Side-chain changes in a nanobody modelled against a DUF3027 domain-containing protein

The starting design is a 114-residue nanobody that sits against a DUF3027 domain-containing protein from Actinomycetes, using both its complementarity-determining loops (CDRs) and its framework. All structures and effects come from computational prediction, and none is confirmed by experiment.

Target sequence: MAEHVGRSKKTLDGIHARWIARRHRNTDDLTYRDEWYDEQCGGCRFWFPLAGEMGSDYGACANGDSPFDGRVMFEHDGCAAFEEADEWVTPESM

Starting nanobody sequence: QVQLVESGGGLVQVGGSLRLSCVVSGSDVPLYTLGWYRQAPGKRREMVADISFSGRIYYAGSVKGRFTISRDNAKKTSYLQMNNVKPEDTGVYYCRLRNYGIYWGQGTQVTVSS

Backbone model:
């Protein structure tokens, strides 16, 4: 039986290289708007980080009003339907 | 409350080195992504470097090979080692934390002189 891909750093680095190349907004792009630094997926209230090491860079969008709903997004990515997460709900607060 | 405090900014000669530190306090959860951004007068804010909780690093093309980001999870601290600095590296450097929200530090000035 093959091991889960999450157990190999080399495999994860390869996945990252493929996924980051598909981002919608690129911070190196000259057309990247300054206000988008405050509207990145990693700070959105609809962000569900992936489990494990990949969750440090990638999460699923859960916003039904976003064109990216249900997709895995790079934390620097974003969309016009961004809503800031003002507060975290911790396990203790639930 | 989450607070980010930068230190280590100042005056540095072209070709020199400077190390910035950012200490995060007030967080009851693990720190996910720590990053450094900068802004020079009259220019847009620029992402410099990110380092994830697991140690994955992303650099802007303008600093790759000259700057090194690192983190010490036990001290809740990120570092930006700036080597071979250039005049275009002058600006206010901001620490950024991405958890289930985005938090910014107050900034520290770096001035590169000839």
């Amino acid at each position: 039986m093959a091991e889960h891909v999450g157990r190999s750093k080399k495999t994860l680095d390869g996945i990252h290289a493929r996924w980051i190349a598909r981002r919608h907004r690129n911070t190196d792009d000259l057309t990247y708007r300054d206000e988008w630094y405050d509207e990145q997926c990693g700070g959105c209230r609809f962000w569900f980080p992936l489990a494990g090491e990949m969750g440090s860079d990638y999460g699923a969008c859960a916003n039904g009003d976003s064109p990216f709903d249900g997709r895995v997004m790079f934390e620097h990515d974003g969309c016009a339907a961004f809503e800031e997460a003002d507060e975290w709900v911790t396990p203790e607060s639930m | 409350q989450v607070q980010l405090v930068e230190s280590g900014g100042g005056l540095v000669q072209v070709g020199g080195s400077l190390r910035l530190s950012c200490v995060v306090s007030g967080s009851d959860v693990p720190l996910y992504t720590l990053g450094w951004y900068r802004q020079a007068p009259g220019k847009r804010r620029e992402m410099v470097a990110d380092i994830s909780f697991s140690g994955r690093i992303y650099y802007a093309g303008s600093v790759k090979g000259r700057f090194t980001i690192s983190r010490d999870n036990a001290k809740k601290t990120s570092y930006l080692q700036m080597n071979n600095v250039k005049p275009e590296d002058t600006g206010v450097y901001y620490c950024r934390l991405r958890n289930y929200g985005i938090y910014w530090g107050q900034g520290t000035q770096v001035t590169v002189s000839s």

Numbering is sequential along each chain, and residues are the nanobody's unless marked as the target's. Framework Tyr37, Arg44, Arg45, Met47 and Trp104 meet the target between Leu30 and Asp38. CDR2 reaches target Asp13, Asp57 and His76, while CDR1 and CDR3 meet target Glu75. Each candidate is built on the current lead and replaces it only if predicted to be better.

The first candidate is Tyr32Arg/Ser52Asn. In CDR1, Tyr32 grazes target Pro49, and in CDR2, Ser52 rests on target Ser56. The pair produces a predicted gain in binding and is carried forward. Arg32 hydrogen-bonds to the backbone of target Gly42, forms a salt bridge with target Glu75 and packs on target Trp88, while Asn52 hydrogen-bonds to target Asp57. Both plausibly suit this acidic surface, but their contributions cannot be separated.

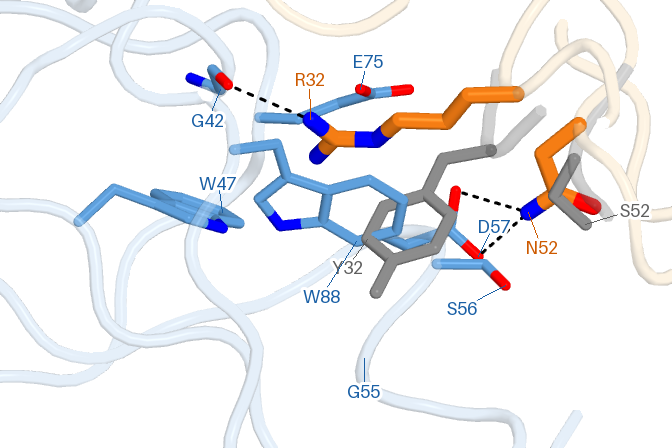
Tyr32Arg/Ser52Asn near target Gly42, Asp57, Glu75 and Trp88, with old side chains gray, new ones orange and target residues blue. Each close-up shows one of several predicted models, with close polar atoms joined by dashes; a bond that most other predictions lack is treated as absent in the text.

Next comes Asp50Glu/Phe53Leu/Tyr100Ser. In CDR2, Asp50 hydrogen-bonds to target His76 near the like charge of target Glu75, and Phe53 has no steady partner; in CDR3, Tyr100 lies against target Glu87 and Trp88. The modelled effect is favorable, and all three changes join the current lead. Glu50 keeps the His76 bond, Ser100 retains only Glu87, and Tyr58 loses packing on target Ile20 and His76. Leu53 now covers target Trp88, a hydrophobic contact that may offset the tyrosine's removal.

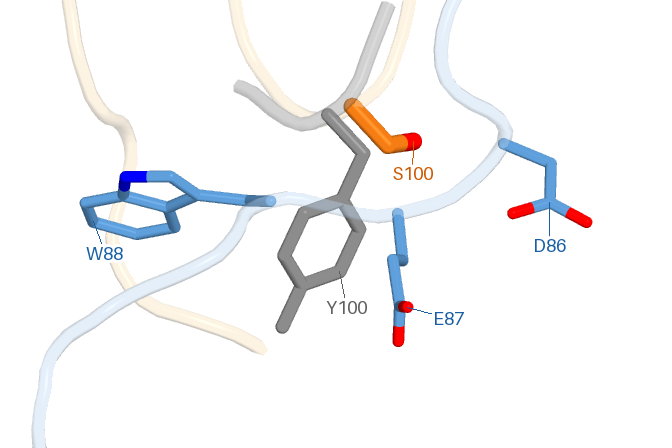
Tyr100Ser beside target Asp86, Glu87 and Trp88.

Asn99Ser alters a CDR3 residue that only brushes target Trp88. Predicted affinity is higher, and the change is kept. Ser99 makes equally little contact, but Pro30 gains packing on target Trp88, the Arg45 backbone bonds to target Tyr37, and the salt bridge to target Glu75 passes from Arg32 to Arg98. The benefit is probably indirect, through how the loops settle.

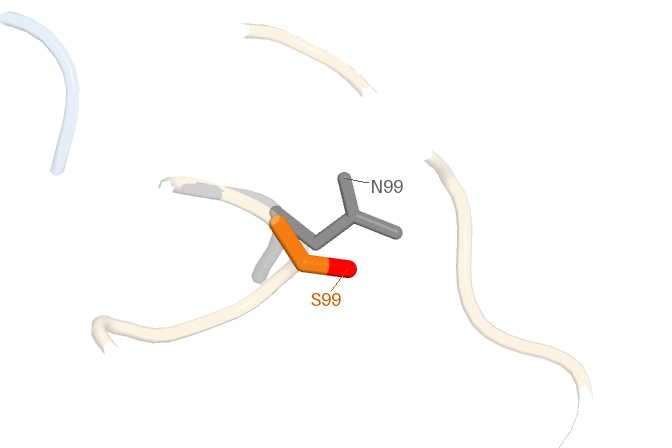
Asn99Ser, with no target residue close enough to be drawn.

In Ser100Asn/Ile102Leu, the outgoing serine touches target Glu87, and the CDR3 isoleucine skims target Tyr37 and Asp38. The prediction places this candidate level with the current lead. Asn100 adds a backbone-to-backbone hydrogen bond with target Glu87, Leu102 packs on target Asp38, and Arg45 gains polar contacts, all without evident benefit.

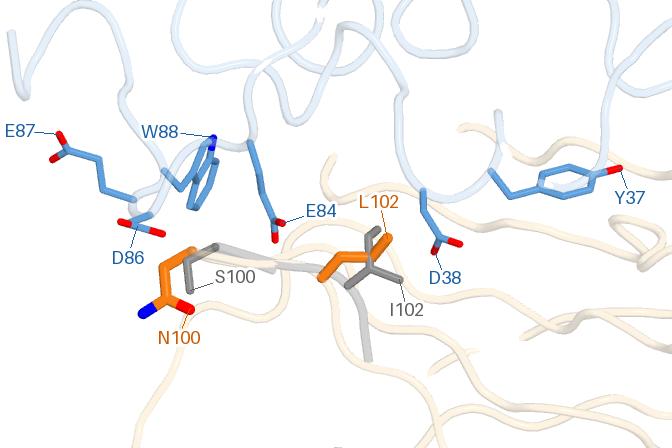
Ser100Asn/Ile102Leu near target Tyr37, Asp38 and Glu87.

Arg98Asp replaces a CDR3 side chain that hydrogen-bonds to target Gln40 and pairs with target Glu75. With this change, the complex is expected to be much less stable. No reliable binding pose emerges, probably because aspartate gives up both interactions and brings negative charge toward Glu75.

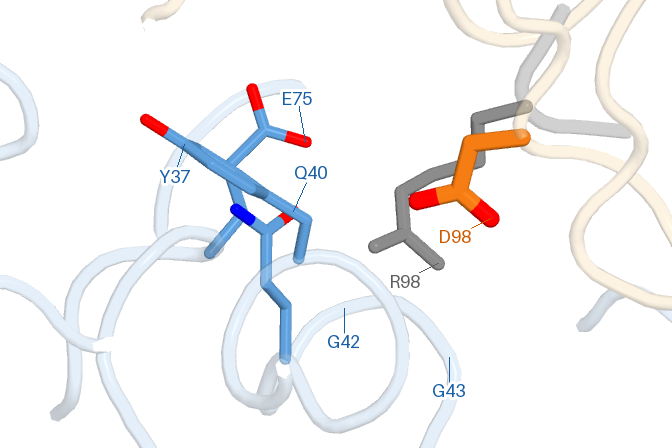
Arg98Asp near target Gln40 and Glu75.

Arg32Gln/Thr33Ser changes the arginine that contacts target Gly42 and Trp88, and a neighbor that grazes target Glu75. It produces a large predicted loss in binding. Gln32 keeps neither contact and Ser33 remains marginal. Leu53 also leaves target Trp88, and Arg98 loses its bond to target Gln40. Removing the arginine is the likelier cause, though it is not isolated.

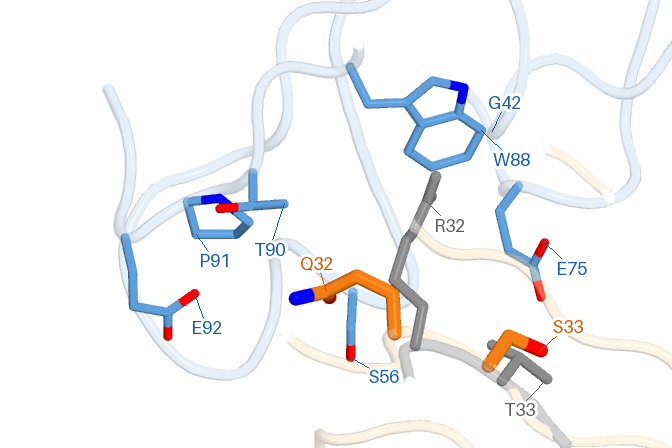
Arg32Gln/Thr33Ser near target Gly42, Glu75 and Trp88.

Tyr58Glu/Ser99Ile involves a CDR2 tyrosine that packs on target His16 and Phe74 and hydrogen-bonds to target Asp57, plus the serine at the edge of target Trp88. The computed effect is strongly unfavorable. Neither new residue makes much contact, and the Gly61 backbone loses its bond to target Asp28. Trading an aromatic ring for an acid near target Asp57 may be responsible, although Ile99 could also disturb its loop.

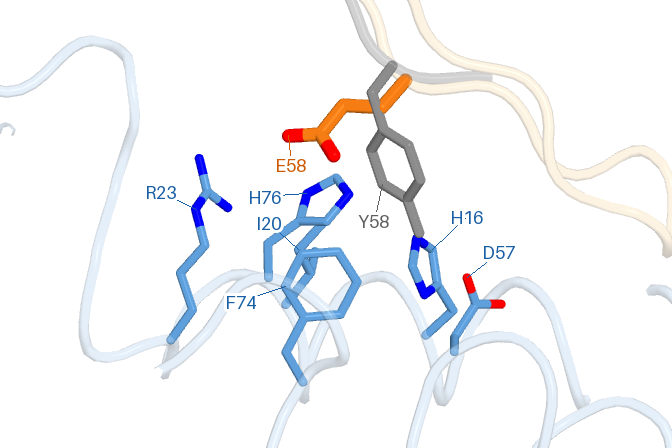
Tyr58Glu near target His16, Asp57 and Phe74.

Gly101Lys adds a side chain where CDR3 barely reaches target Glu84. Predicted affinity is about the same. Lys101 forms no salt bridge with that glutamate, suggesting that positive charge merely near an acid adds little.

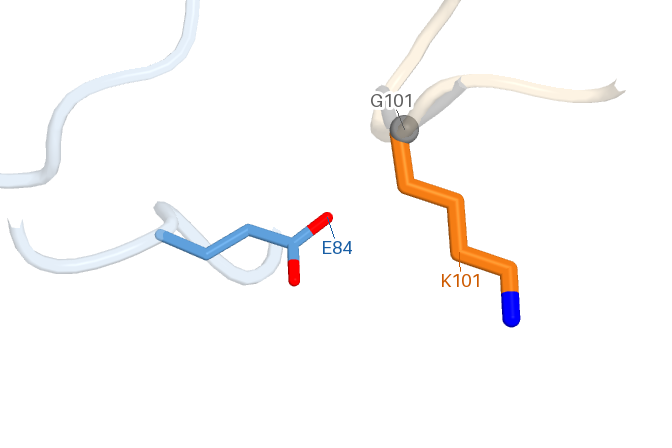
Gly101Lys beside target Glu84.

Leu53Asp/Ile102Val changes the leucine on target Trp88 and the isoleucine loosely adjoining target Tyr37 and Asp38. The candidate is modelled as roughly equal to the current lead. Asp53 exchanges the packing for a hydrogen bond to target Ser56, which may compensate, and Val102 stays peripheral.

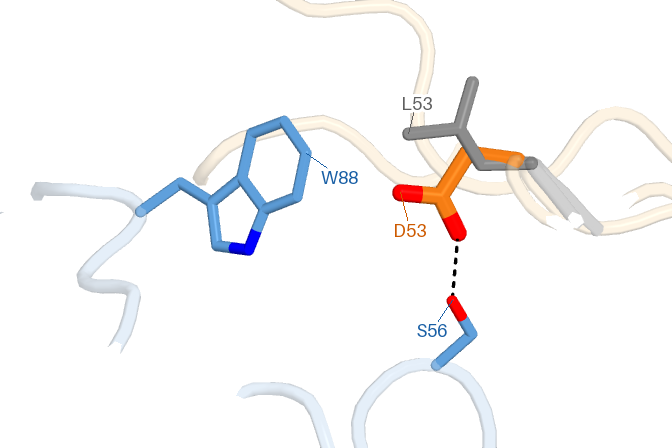
Leu53Asp near target Ser56 and Trp88.

Arg32Lys/Ser100Thr acts on the arginine bridging target Gly42 and Trp88 and the serine against target Glu87. The resulting complex is predicted to be far less stable. Lys32 still packs on Trp88 but lacks the Gly42 bond, Thr100 draws away from Glu87, and Leu53 loses its Trp88 contact. Charge alone may not substitute for arginine's flat, hydrogen-bonding tip, though the threonine could share the blame.

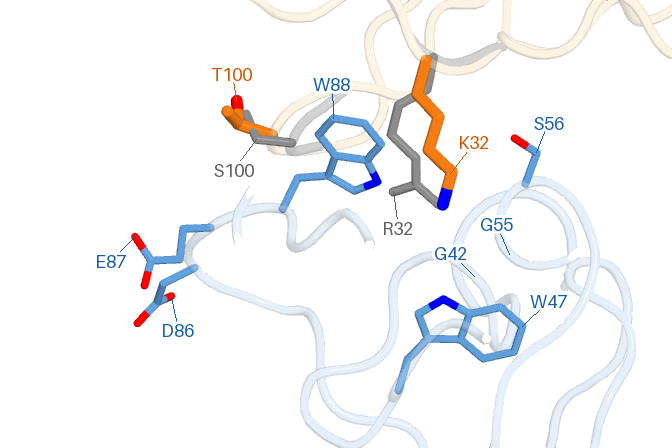
Arg32Lys/Ser100Thr near target Gly42, Glu87 and Trp88.

Arg56Ser/Arg98Glu/Gly101Asp spans two loops. In CDR2, Arg56 forms salt bridges with target Asp13 and Asp57 and packs on target His16; Arg98 holds target Gln40 and Glu75, and Gly101 skirts target Glu84. Together the changes produce a large loss in modelled binding. No dependable pose is found, plausibly because two arginines are removed and two acids added opposite an acidic surface.

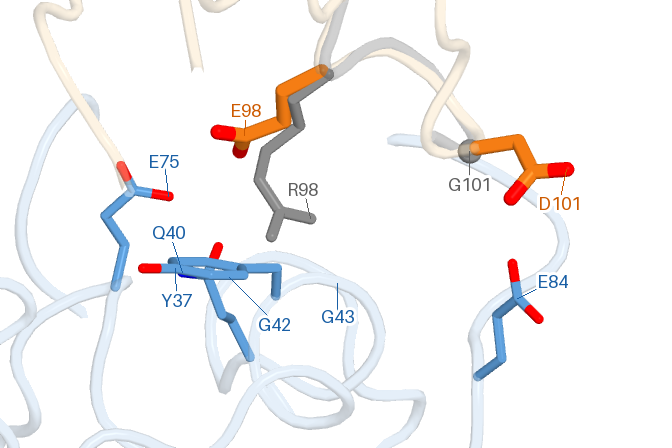
Arg98Glu/Gly101Asp laid onto the earlier design's pose, near target Gln40, Glu75 and Glu84.

Glu50Asp/Asn52Ser restores two starting residues in place of those bonded to target His76 and Asp57. The predicted effect is highly unfavorable, and the nanobody cannot be placed with confidence. The shorter side chains may no longer reach their partners. Both were accommodated in the starting design, so their effect seems to depend on the surrounding changes.

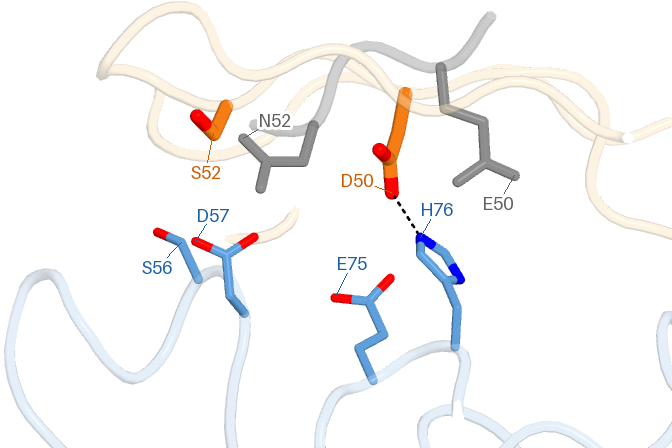
Glu50Asp/Asn52Ser near target Asp57, Glu75 and His76.

Arg56Ile alone replaces the arginine that engages target Asp13, Asp57 and His16 while lying near the like charge of target Lys9. Computed affinity is much lower, with no trustworthy pose. Isoleucine cannot form the salt bridges, which apparently outweigh any repulsion from that lysine.

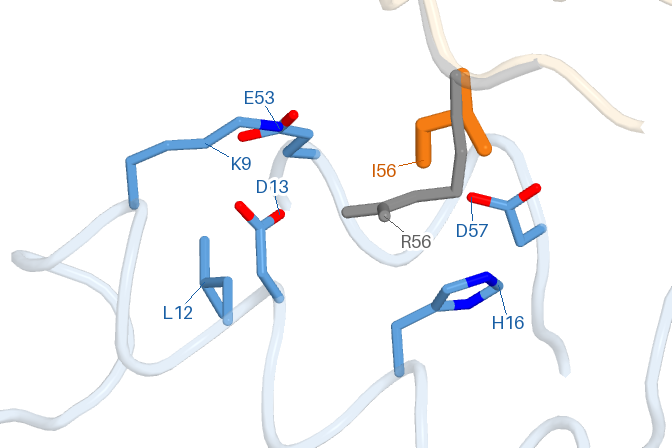
Arg56Ile laid onto the earlier design's pose, near target Lys9, Asp13, His16 and Asp57.

Leu53Ile swaps the leucine on target Trp88 for its isomer. Modelling puts it on a par with the current lead. Ile53 packs on the same ring, so the exact branching seems unimportant.

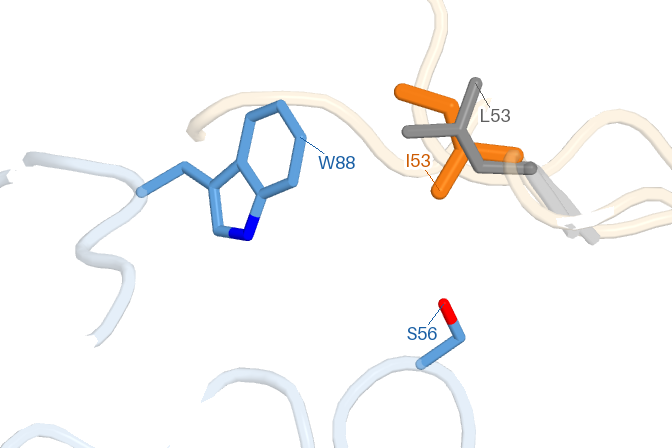
Leu53Ile beside target Ser56 and Trp88.

In Pro30Arg/Arg32Ser/Ile102Met, both CDR1 residues pack on target Trp88, Arg32 also bonds to target Gly42, and Ile102 skims target Tyr37 and Asp38. The complex is expected to be considerably less stable. Met102 gains packing on target Asp38, but Arg30 and Ser32 scarcely touch the target, and Leu53 and Ser100 lose their packing. Lost contact around target Trp88 is a likely cause. Every candidate that replaces Arg32 fares poorly, although each carries other changes.

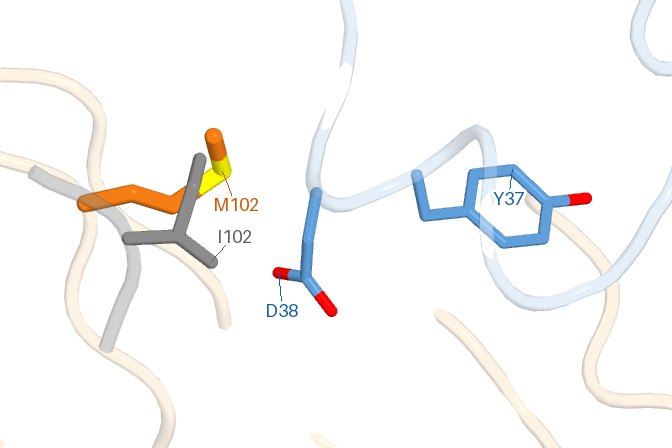
Ile102Met near target Tyr37 and Asp38.

Thr33Val removes the hydroxyl from a residue in faint contact with target Glu75. It produces essentially no net change in predicted binding. Val33 has no steady partner, suggesting that the hydroxyl contributes little.

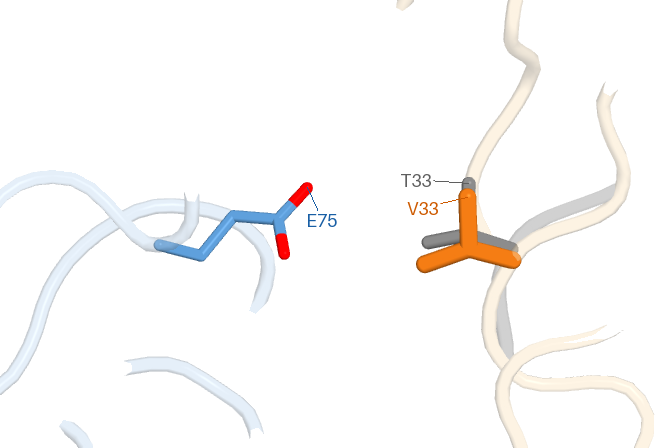
Thr33Val beside target Glu75.

Leu53Thr puts a smaller, polar residue in place of the leucine on target Trp88. The modelled effect is negligible. Thr53 keeps the packing and hydrogen-bonds to target Ser56, consistent with a site that accepts either kind of contact.

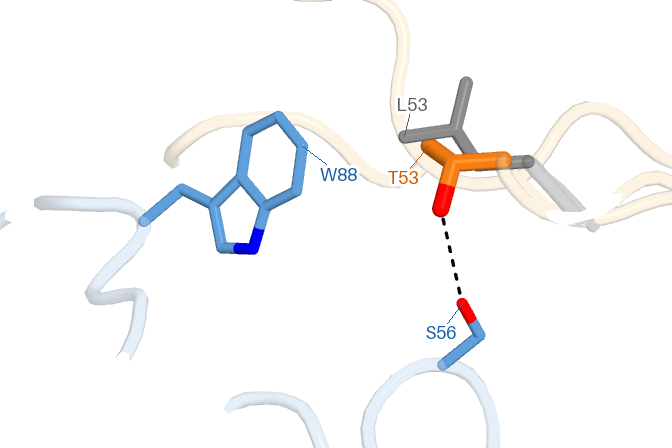
Leu53Thr beside target Ser56 and Trp88.

Ser54Thr/Ser100Gly/Ile102Thr changes serines resting on target Glu53 and Glu87, and the isoleucine bordering target Tyr37 and Asp38. Expected affinity stays about the same. Thr54 preserves its contact, while Gly100 and Thr102 touch the target only lightly, suggesting that these positions bear little load.

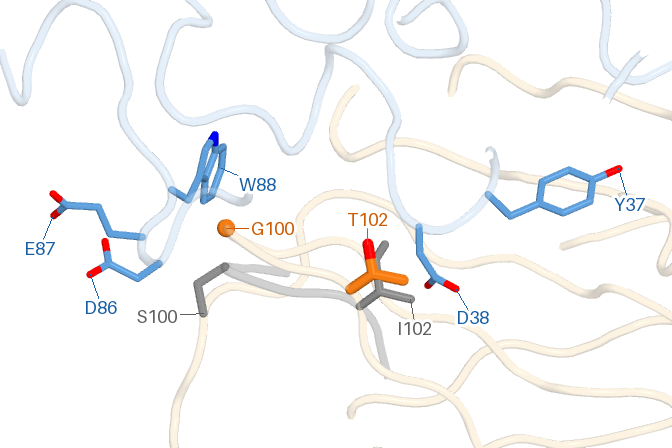
Ser100Gly/Ile102Thr near target Tyr37, Asp38 and Glu87.

Glu50Arg reverses the charge of the residue that bonds to target His76 beside target Glu75. The prediction places it far below the current lead, and no reliable pose is obtained. Although arginine might seem to complement Glu75, it is bulkier and cannot accept a hydrogen bond from His76, and either difference could explain the loss.

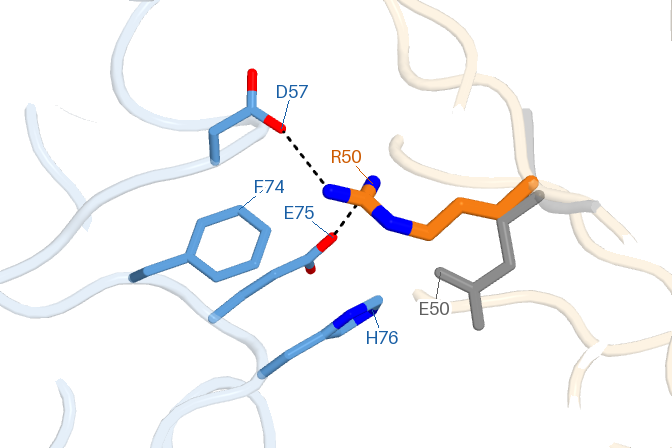
Glu50Arg near target Glu75 and His76.

The best design overall is therefore Tyr32Arg/Asp50Glu/Ser52Asn/Phe53Leu/Asn99Ser/Tyr100Ser. It is predicted to bind far better than the starting design, with a confidently modelled interface.

Final nanobody sequence: QVQLVESGGGLVQVGGSLRLSCVVSGSDVPLRTLGWYRQAPGKRREMVAEINLSGRIYYAGSVKGRFTISRDNAKKTSYLQMNNVKPEDTGVYYCRLRSSGIYWGQGTQVTVSS

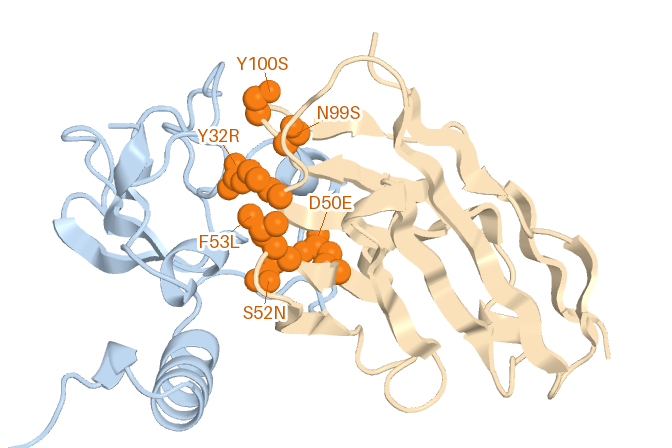
The final complex, with the target pale blue, the nanobody pale orange and side chains that differ from the start as orange spheres.

Against this target, the predictions favor arginines with specific partners: Arg56 at target Asp13 and Asp57, and Arg98 at target Gln40 and Glu75. Single changes support both. Combined changes also point to Arg32 at target Gly42 and Trp88, a hydrogen-bonding Asn52 at target Asp57, and an aromatic Tyr58 against target His16 and Phe74. Position 50 favors glutamate at target His76 despite the neighboring acid, and position 99 favors serine over asparagine. The contacts of the framework and Arg96 remain untested.

Positions 33, 53, 54 and 100 to 102 accept several side chains with little predicted effect. The predictions argue against acids at 98, a hydrophobic replacement at 56, arginine at 50 and, less directly, replacing Arg32 or Tyr58 or shortening 50 and 52 together.